User: A tryptophan caps the chain of my target, the UPF0102 protein DWW79_12290 from Alistipes, and forms part of the site facing a 70-residue minibinder.

Target: MSSIRIGQRGEEIAARFLLSEGFDLLHRNWRSGRYELDIVARKEGVLHIVEVKSRKADGLTAPEEAMTRKKFNALFRAAQQYVALYRIDADTQFDLIAVDLLPDSTHRLRYIPNAMVPRW

Starting binder: SEEEREELLEWMEERREQLFEGNSPDYRELKRIIEKLRSGELDVREAAEEFKRFLRTALRNYARDKRRRQ

This is the structural model for those sequences.
Amino acid sequence: MSSIRIGQRGEEIAARFLLSEGFDLLHRNWRSGRYELDIVARKEGVLHIVEVKSRKADGLTAPEEAMTRKKFNALFRAAQQYVALYRIDADTQFDLIAVDLLPDSTHRLRYIPNAMVPRW
Amino acid sequence: SEEEREELLEWMEERREQLFEGNSPDYRELKRIIEKLRSGELDVREAAEEFKRFLRTALRNYARDKRRRQ
Repeated sequence: MSSIRIGQRGEEIAARFLLSEGFDLLHRNWRSGRYELDIVARKEGVLHIVEVKSRKADGLTAPEEAMTRKKFNALFRAAQQYVALYRIDADTQFDLIAVDLLPDSTHRLRYIPNAMVPRW
Repeated sequence: SEEEREELLEWMEERREQLFEGNSPDYRELKRIIEKLRSGELDVREAAEEFKRFLRTALRNYARDKRRRQ
């Protein structure tokens, strides 16, 4: 499976998860100039900028995902553009969804809400 | 722990320097949170919560400022 198909599958899985958890999905694959956001969602008056990290996995290694310092800054700048463009008046939260695509065509998903700091 | 404190301090310092202008209200507010963690006025958990709250309001204020200037 190509890296493009892996990302598309992972994002579809993440989107379905968010819907099942009661989120409204506002945008998917949002782009504005150089800015990119995977999923922008809303729940209970809070805007969620959700980054999706997908990979093929063998199921033997536990996925450890953290938002890197460089990636967080990029997401923060993209979020600034988004909230200004759509005139968002709400608290904004950054979340991470890690998706492992397993050999048996199942998946493992971890939702890491509020991933603004490495472990708090 | 001291290791956790140092890690959070580094994270907040980097975000302060990389995302906010040095004489802006947001830069100064984040500097205050950092100093409270460094002095022990806040523990790691308390400082992380204040930092999360700070970031949420910074984005909301950014959007409001952009609308005001339009």

How do they meet?

Expert: The binder's first and third helices cover the target's terminal Trp120, its helical Phe72 and Phe76, and a loop bearing Asp89 and Asp91. All structures and outcomes here are model predictions, untested by experiment. Changed residues are always the binder's, and the partners they touch are the target's.

User: Suppose we introduce Trp11 to Phe, Phe20 to Pro, Leu59 to Asn and Tyr62 to Phe. What happens to binding?

Expert: Trp11, in the first helix, touches Arg69, Phe72 and Met116 through Pro118, while Phe20, in a loop, meets Phe76. In the third helix, Leu59 nestles among Phe76, Ala79, Gln80, Thr92 and Phe94, and Tyr62 meets Gln80. Predicted binding weakens greatly, so the starting design remains the template, the best so far. Phe11 loses a hydrogen bond to Met116's backbone, Pro20 has no lasting contact, and Asn59 leaves Ala79, Thr92 and Phe94. An amide may suit that greasy pocket poorly, though no change is isolated.

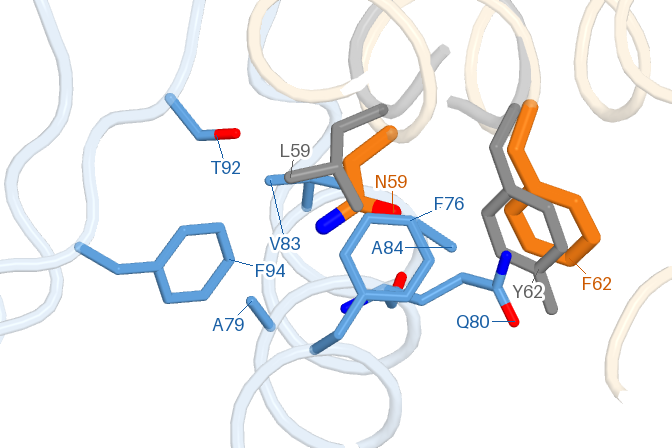
Leu59 to Asn and Tyr62 to Phe near target Phe76 and Gln80, with old side chains gray, new ones orange and target residues blue. Here and below, any dashes link polar atoms that lie close in one sampled model; a bond that most other predictions lack is treated as absent in the text.

User: Following Glu4 to Lys, Lys52 to His, Arg56 to Asn and Leu59 to Asp, how does the mutant compare?

Expert: Glu4 touches Trp120, Lys52 meets Met116 and Trp120's backbone, Arg56 lies against Asp91, and Leu59 fills its pocket. The mutant is predicted to bind far worse than the template. No reliable arrangement emerges, so contacts cannot explain this, but burying a charge at position 59 is plausibly costly.

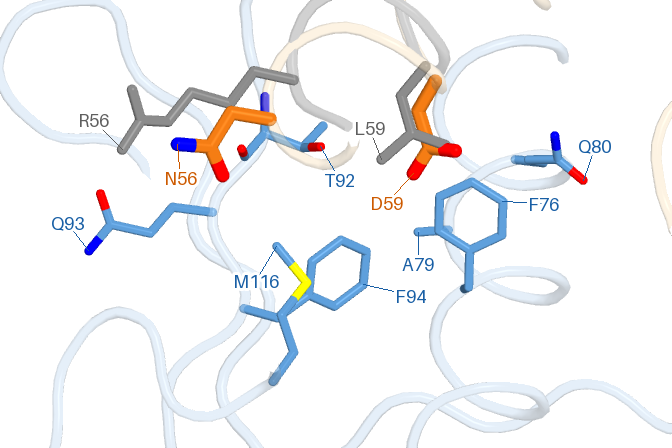
Leu59 to Asp and Arg56 to Asn, with target Phe76, Thr92 and Phe94.

User: Is a mutant with Glu4 to Lys, Arg15 to Phe and Leu19 to Phe expected to keep, gain or lose binding?

Expert: Along the first helix, Glu4 touches Trp120, Arg15 meets Phe72 and Asn73 near the like-charged Arg69, and Leu19 contacts Asn73, Phe76 and Arg77. It is likely to gain binding, and becomes the template. Lys4 still touches Trp120, Phe15 spans Phe72 and Phe76, and Phe19 extends to Gln80. Aromatic packing and relief of charge repulsion may both contribute.

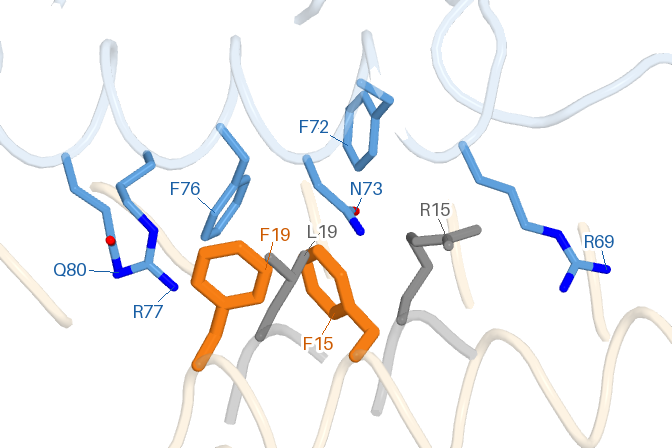
Leu19 to Phe and Arg15 to Phe, with target Arg69, Phe72 and Phe76.

User: Would Gln18 to Arg, Phe19 to Leu and Leu55 to His be a step backward?

Expert: Gln18 grazes Asn73 and Arg77, Phe19 covers those plus Phe76 and Gln80, and Leu55 rests on Phe72 and Met116. Yes, predicted binding worsens. Arg18's backbone bonds to Arg77, Leu19 keeps similar neighbours, and His55 trades Met116 for Val117. A smaller residue at 19 and a more polar one at 55 may weaken the hydrophobic packing.

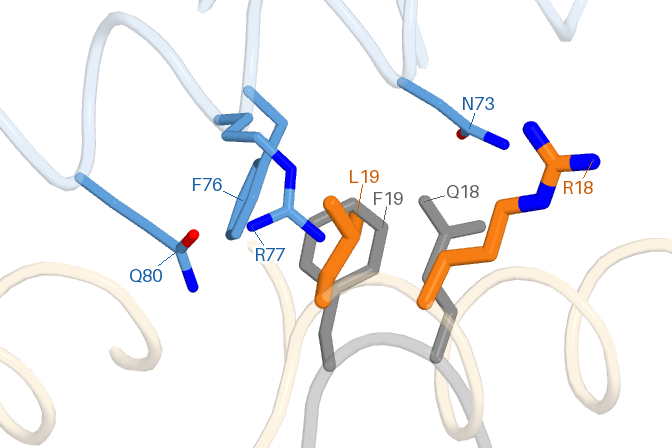
Phe19 to Leu and Gln18 to Arg, with target Asn73, Phe76 and Arg77.

User: Suppose Leu8 to His goes in alone. What happens?

Expert: Leu8, in the first helix, leans on Trp120. Binding would likely improve, and this becomes the template. His8 keeps that contact and hydrogen-bonds to Arg69, while the binder's Trp11 gains a bond to Asn73. A polar ring may suit a spot between an aromatic and a charged residue.

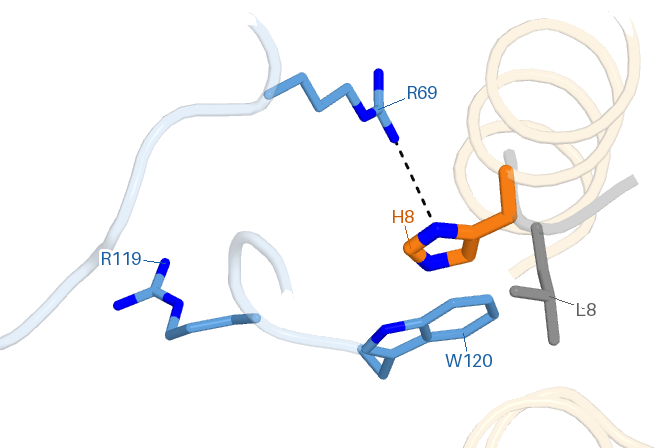
Leu8 to His, with target Arg69 and Trp120.

User: Following Phe20 to Lys, Tyr62 to Gln and Lys66 to Arg, how does binding compare?

Expert: The old residues touch Phe76, Gln80 and Ala84, respectively. Modelled binding is worse than the template's. Gln62 hydrogen-bonds to Gln80, but Lys20 has no stable partner and Arg66 only brushes Ala84. Lost packing perhaps outweighs the new bond.

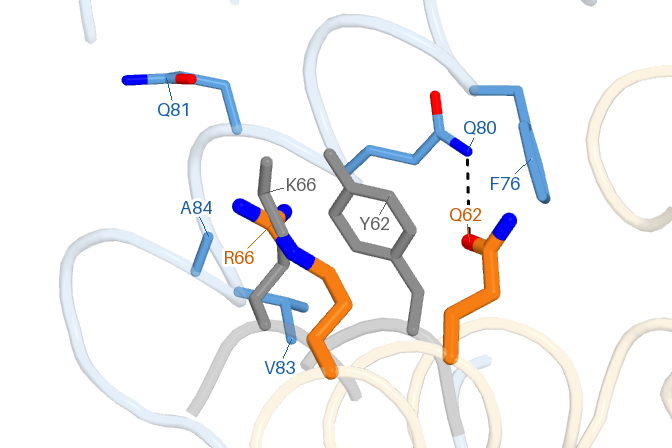
Tyr62 to Gln and Lys66 to Arg, with target Gln80 and Ala84.

User: Should Lys52 to Arg keep, gain or lose binding?

Expert: Lys52, in the third helix, now lies against Asn114. The mutant is likely to keep its binding, and the template stays. Arginine offers the same charge and meets the same residue, which probably explains the tie.

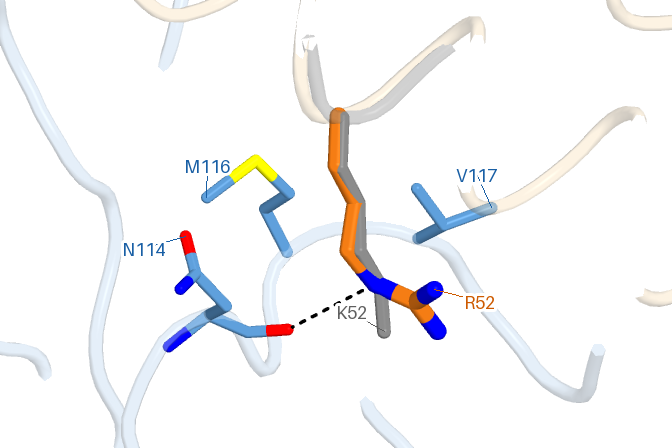
Lys52 to Arg, with target Asn114.

User: Would Trp11 to Phe, Ala48 to Ile, Leu59 to Asn and Tyr62 to Phe set the binder back?

Expert: Trp11 meets Arg69, Phe72 and Asn73, Ala48 touches Trp120, Leu59 occupies its pocket, and Tyr62 touches Gln80. Yes, computed binding worsens. Phe62 adds Ala84, but Phe11 lacks the Asn73 bond, Ile48 leaves Trp120, and Asn59 again misses Thr92 and Phe94. A poorly filled pocket is one possible cause.

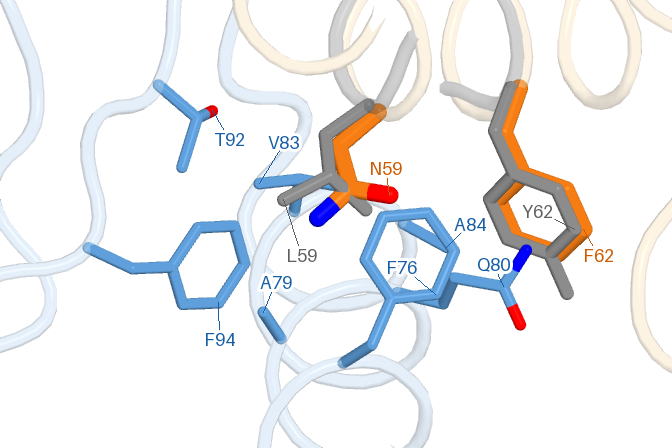
Leu59 to Asn and Tyr62 to Phe, with target Gln80, Thr92 and Phe94.

User: What if Leu59 to Met is the only change?

Expert: Leu59 contacts Phe76, Ala79, Gln80, Val83, Thr92 and Phe94. Binding would probably weaken. Met59 retains all but Phe94, and the binder's Trp11 loses its Asn73 bond. Since methionine is also hydrophobic, the pocket seems to prefer leucine's branched shape.

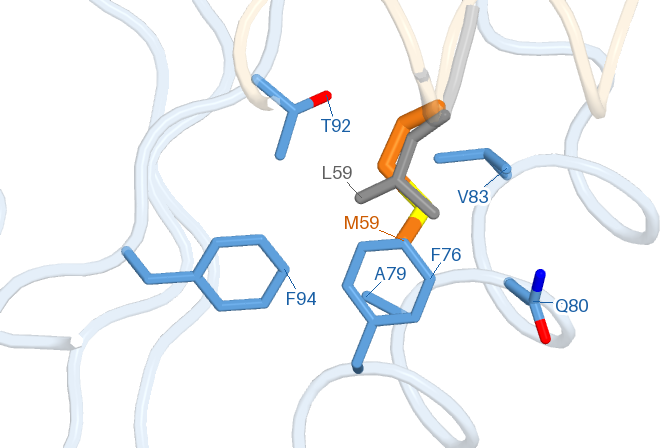
Leu59 to Met, with target Phe76, Ala79 and Phe94.

User: After Arg60 to Lys, how does the mutant compare with the template?

Expert: Arg60, in the third helix, lies along Asp89 and Ala90 and forms a salt bridge with Asp91. Predicted binding is comparable, so arginine stays. Lysine reproduces those contacts, suggesting that either positive side chain suits this acidic loop.

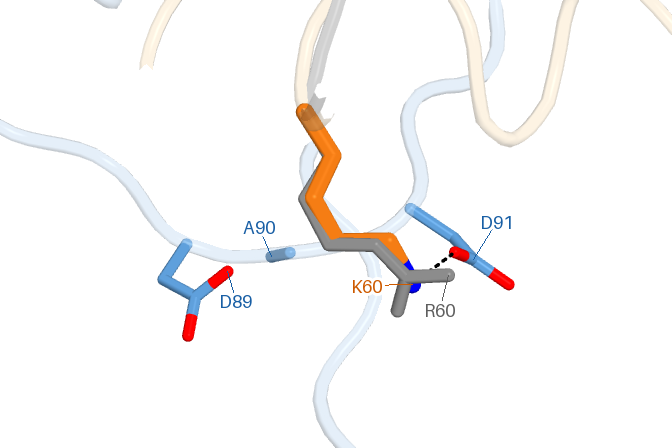
Arg60 to Lys, with target Asp89, Ala90 and Asp91.

User: Is Arg67 to Gln expected to keep, gain or lose binding?

Expert: Arg67, near the binder's end, touches Arg87 and hydrogen-bonds to its backbone. Binding is likely to hold, leaving the template unchanged. Gln67 keeps the contact without the bond, so that bond appears dispensable.

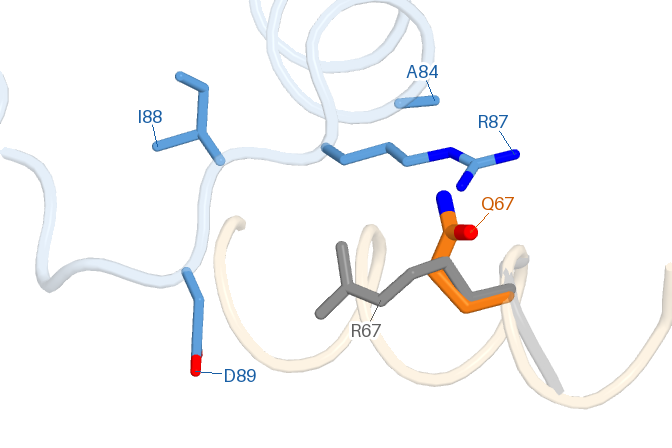
Arg67 to Gln, with target Arg87.

User: Would Lys52 to Gly be a step backward?

Expert: Lys52 rests against Asn114. No, the prediction is more like standing still, and lysine stays. Gly52 merely grazes Val117. With both arginine and glycine tolerated, this side chain probably contributes little.

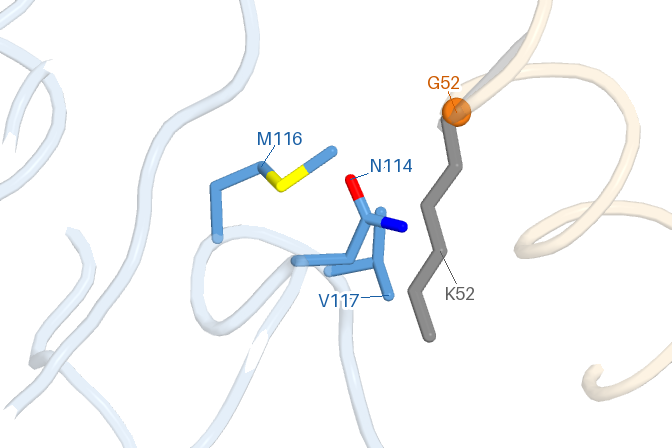
Lys52 to Gly, with target Asn114 and Val117.

User: Suppose we make Ala48 to Ser, Leu59 to Tyr and Arg60 to His. What follows?

Expert: Ala48 touches Trp120, Leu59 reaches Phe94 in its pocket, and Arg60 pairs with Asp91. Binding would probably weaken sharply. Ser48 keeps Trp120, Tyr59 loses Gln80, Val83 and Phe94, and His60 hydrogen-bonds to Asp89 but lacks the salt bridge. Tyrosine may be too bulky, and the lost charge could add to the cost.

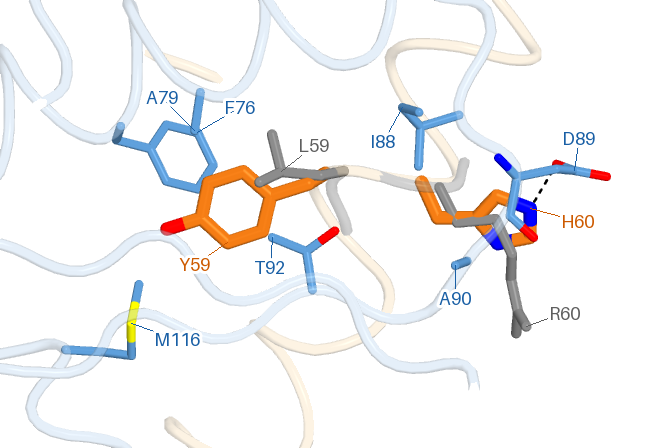
Leu59 to Tyr and Arg60 to His, with target Phe76, Asp89 and Thr92.

User: Following His8 to Leu, Trp11 to Phe, Phe15 to Arg and Phe19 to Leu, how does the binder compare?

Expert: His8 meets Arg69 and Trp120, while the other three cover Arg69, Phe72, Asn73, Phe76 and Arg77 between them. It is predicted to bind worse than the template. Leu8 and Phe11 lose hydrogen bonds, Leu19 stays against the target helix, and Arg15 again sits near Arg69. Undoing earlier changes plausibly costs more than is gained by new salt bridges from the binder's Glu10 and Glu14 to Arg69.

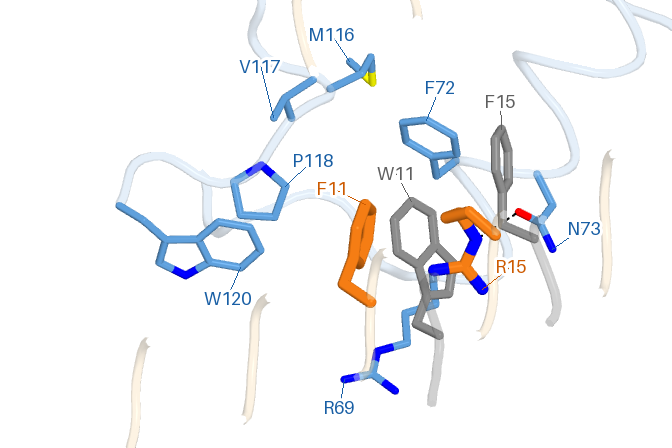
Trp11 to Phe and Phe15 to Arg, with target Arg69, Phe72 and Asn73.

User: Would you expect Phe51 to Val, Leu55 to Ile and Tyr62 to Asn to keep, gain or lose binding?

Expert: Along the third helix, Phe51 skims Val117 and Trp120, Leu55 contacts Phe72 and Phe76, and Tyr62 meets Gln80. The mutant is likely to lose binding. Val51 falls out of contact, Ile55 exchanges Phe76 for Phe94 and Met116, and Asn62 hardly reaches Gln80. The helix's end loses contacts too, so it may be seated less well.

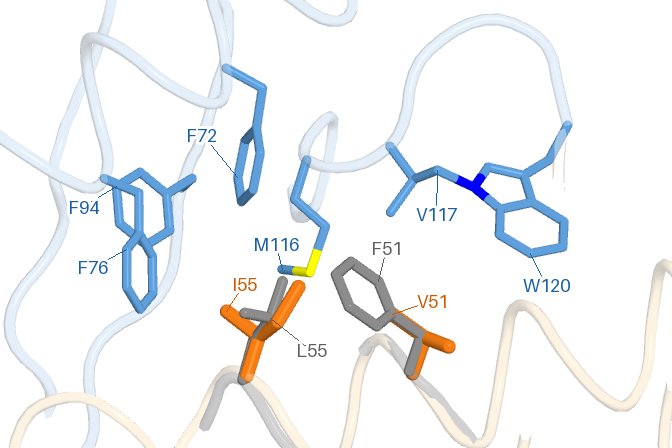
Leu55 to Ile and Phe51 to Val, with target Phe72, Phe94 and Val117.

User: Would Trp11 to Phe, Tyr62 to Phe, Ala63 to Tyr and Lys66 to Trp be a step backward?

Expert: Trp11 meets Arg69, Phe72 and Asn73, and the others touch Gln80, Val83 and Ala84, respectively. No, it is a predicted step forward, and becomes the template. Phe11 keeps Arg69 and Phe72, Phe62 adds Val83, Trp66 rests on Ala84, and Tyr63 stretches from Val83 to Arg87, Ile88 and Asp89. The binder's Glu10 and Glu14 also pair with Arg69. Wider coverage from position 63 is a plausible reason, especially as Phe11 and Phe62 also occur in losing mutants, but nothing isolates it.

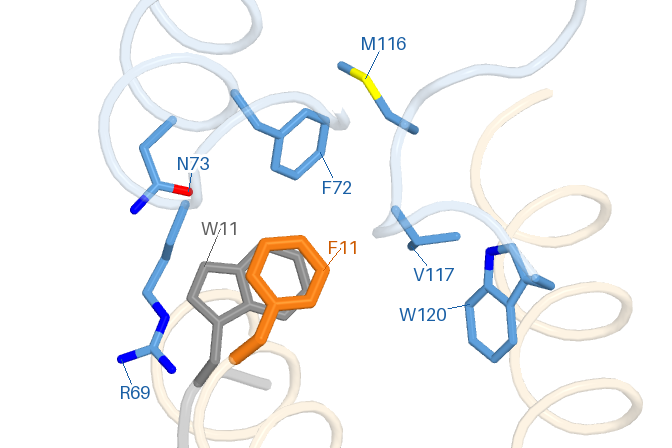
Trp11 to Phe, with target Arg69 and Phe72.

User: Suppose Tyr63 to Phe is introduced. What happens?

Expert: Tyr63 covers Val83 and the target loop from Arg87 to Asp89. Probably little change at all, so tyrosine stays. Phe63 makes the same contacts, implying that the hydroxyl adds little.

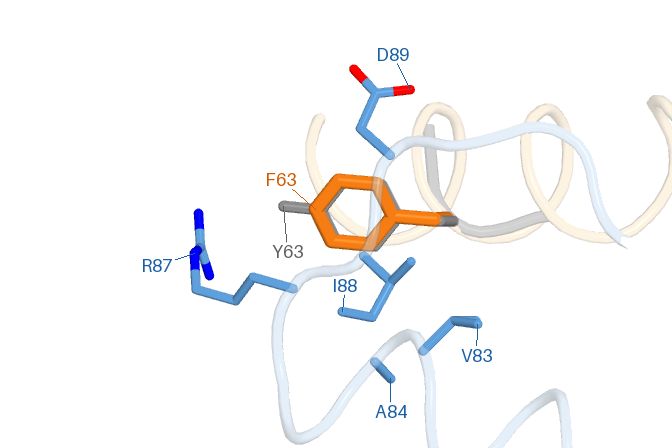
Tyr63 to Phe, with target Val83, Arg87 and Ile88.

User: Following Arg56 to His, how does binding compare?

Expert: Arg56, in the third helix, hydrogen-bonds to Gln93 and makes a backbone-to-backbone bond with Thr92. Computed binding is comparable, and the template stands. His56 keeps the backbone bond, touches Gln93 and bonds to Asn114, so one polar contact may replace another.

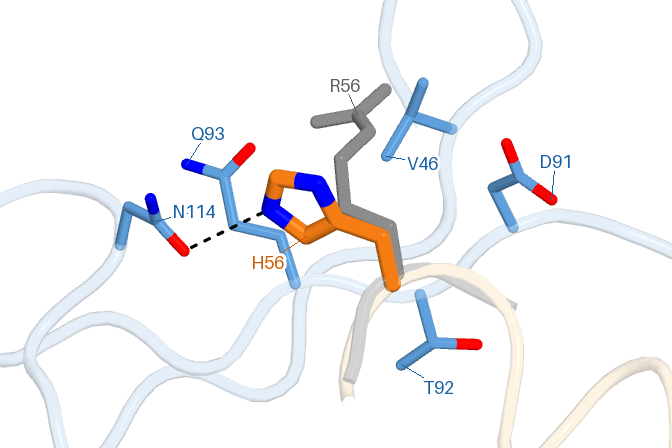
Arg56 to His, with target Thr92, Gln93 and Asn114.

User: Which design is best overall?

Expert: It carries Glu4 to Lys, Leu8 to His, Trp11 to Phe, Arg15 to Phe, Leu19 to Phe, Tyr62 to Phe, Ala63 to Tyr and Lys66 to Trp. It is predicted to bind far better than the start, with a confidently modelled interface.

Final binder: SEEKREEHLEFMEEFREQFFEGNSPDYRELKRIIEKLRSGELDVREAAEEFKRFLRTALRNFYRDWRRRQ

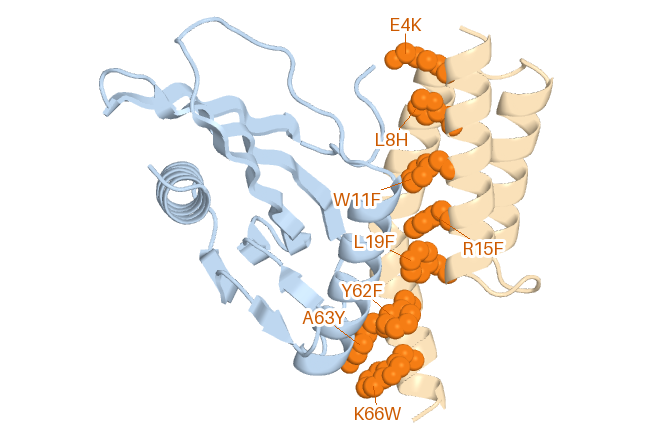
The final complex, with the target pale blue, the binder pale orange and side chains differing from the start as orange spheres.

User: What does this target want from a binder?

Expert: The predictions favor hydrophobic cover for the target's Phe72 and Phe76, supplied by aromatic rings at binder positions 11, 15 and 19 and leucine at 55. At 59 they favor leucine reaching the target's Phe94: every mutant replacing it loses, though only methionine is tried alone. Histidine beats leucine at 8, beside the target's Trp120, although its Arg69 bond is absent from the final model. Aromatics at 62, 63 and 66 do well as part of a combined change, and arginine or lysine at 60 complements the target's Asp91. Binder positions 52, 56 and 67 appear tolerant.

The predictions argue against polar, charged or oversized residues at 59 and, less certainly, against a positive charge at 15 near the target's Arg69 or a small polar replacement for the ring at 62.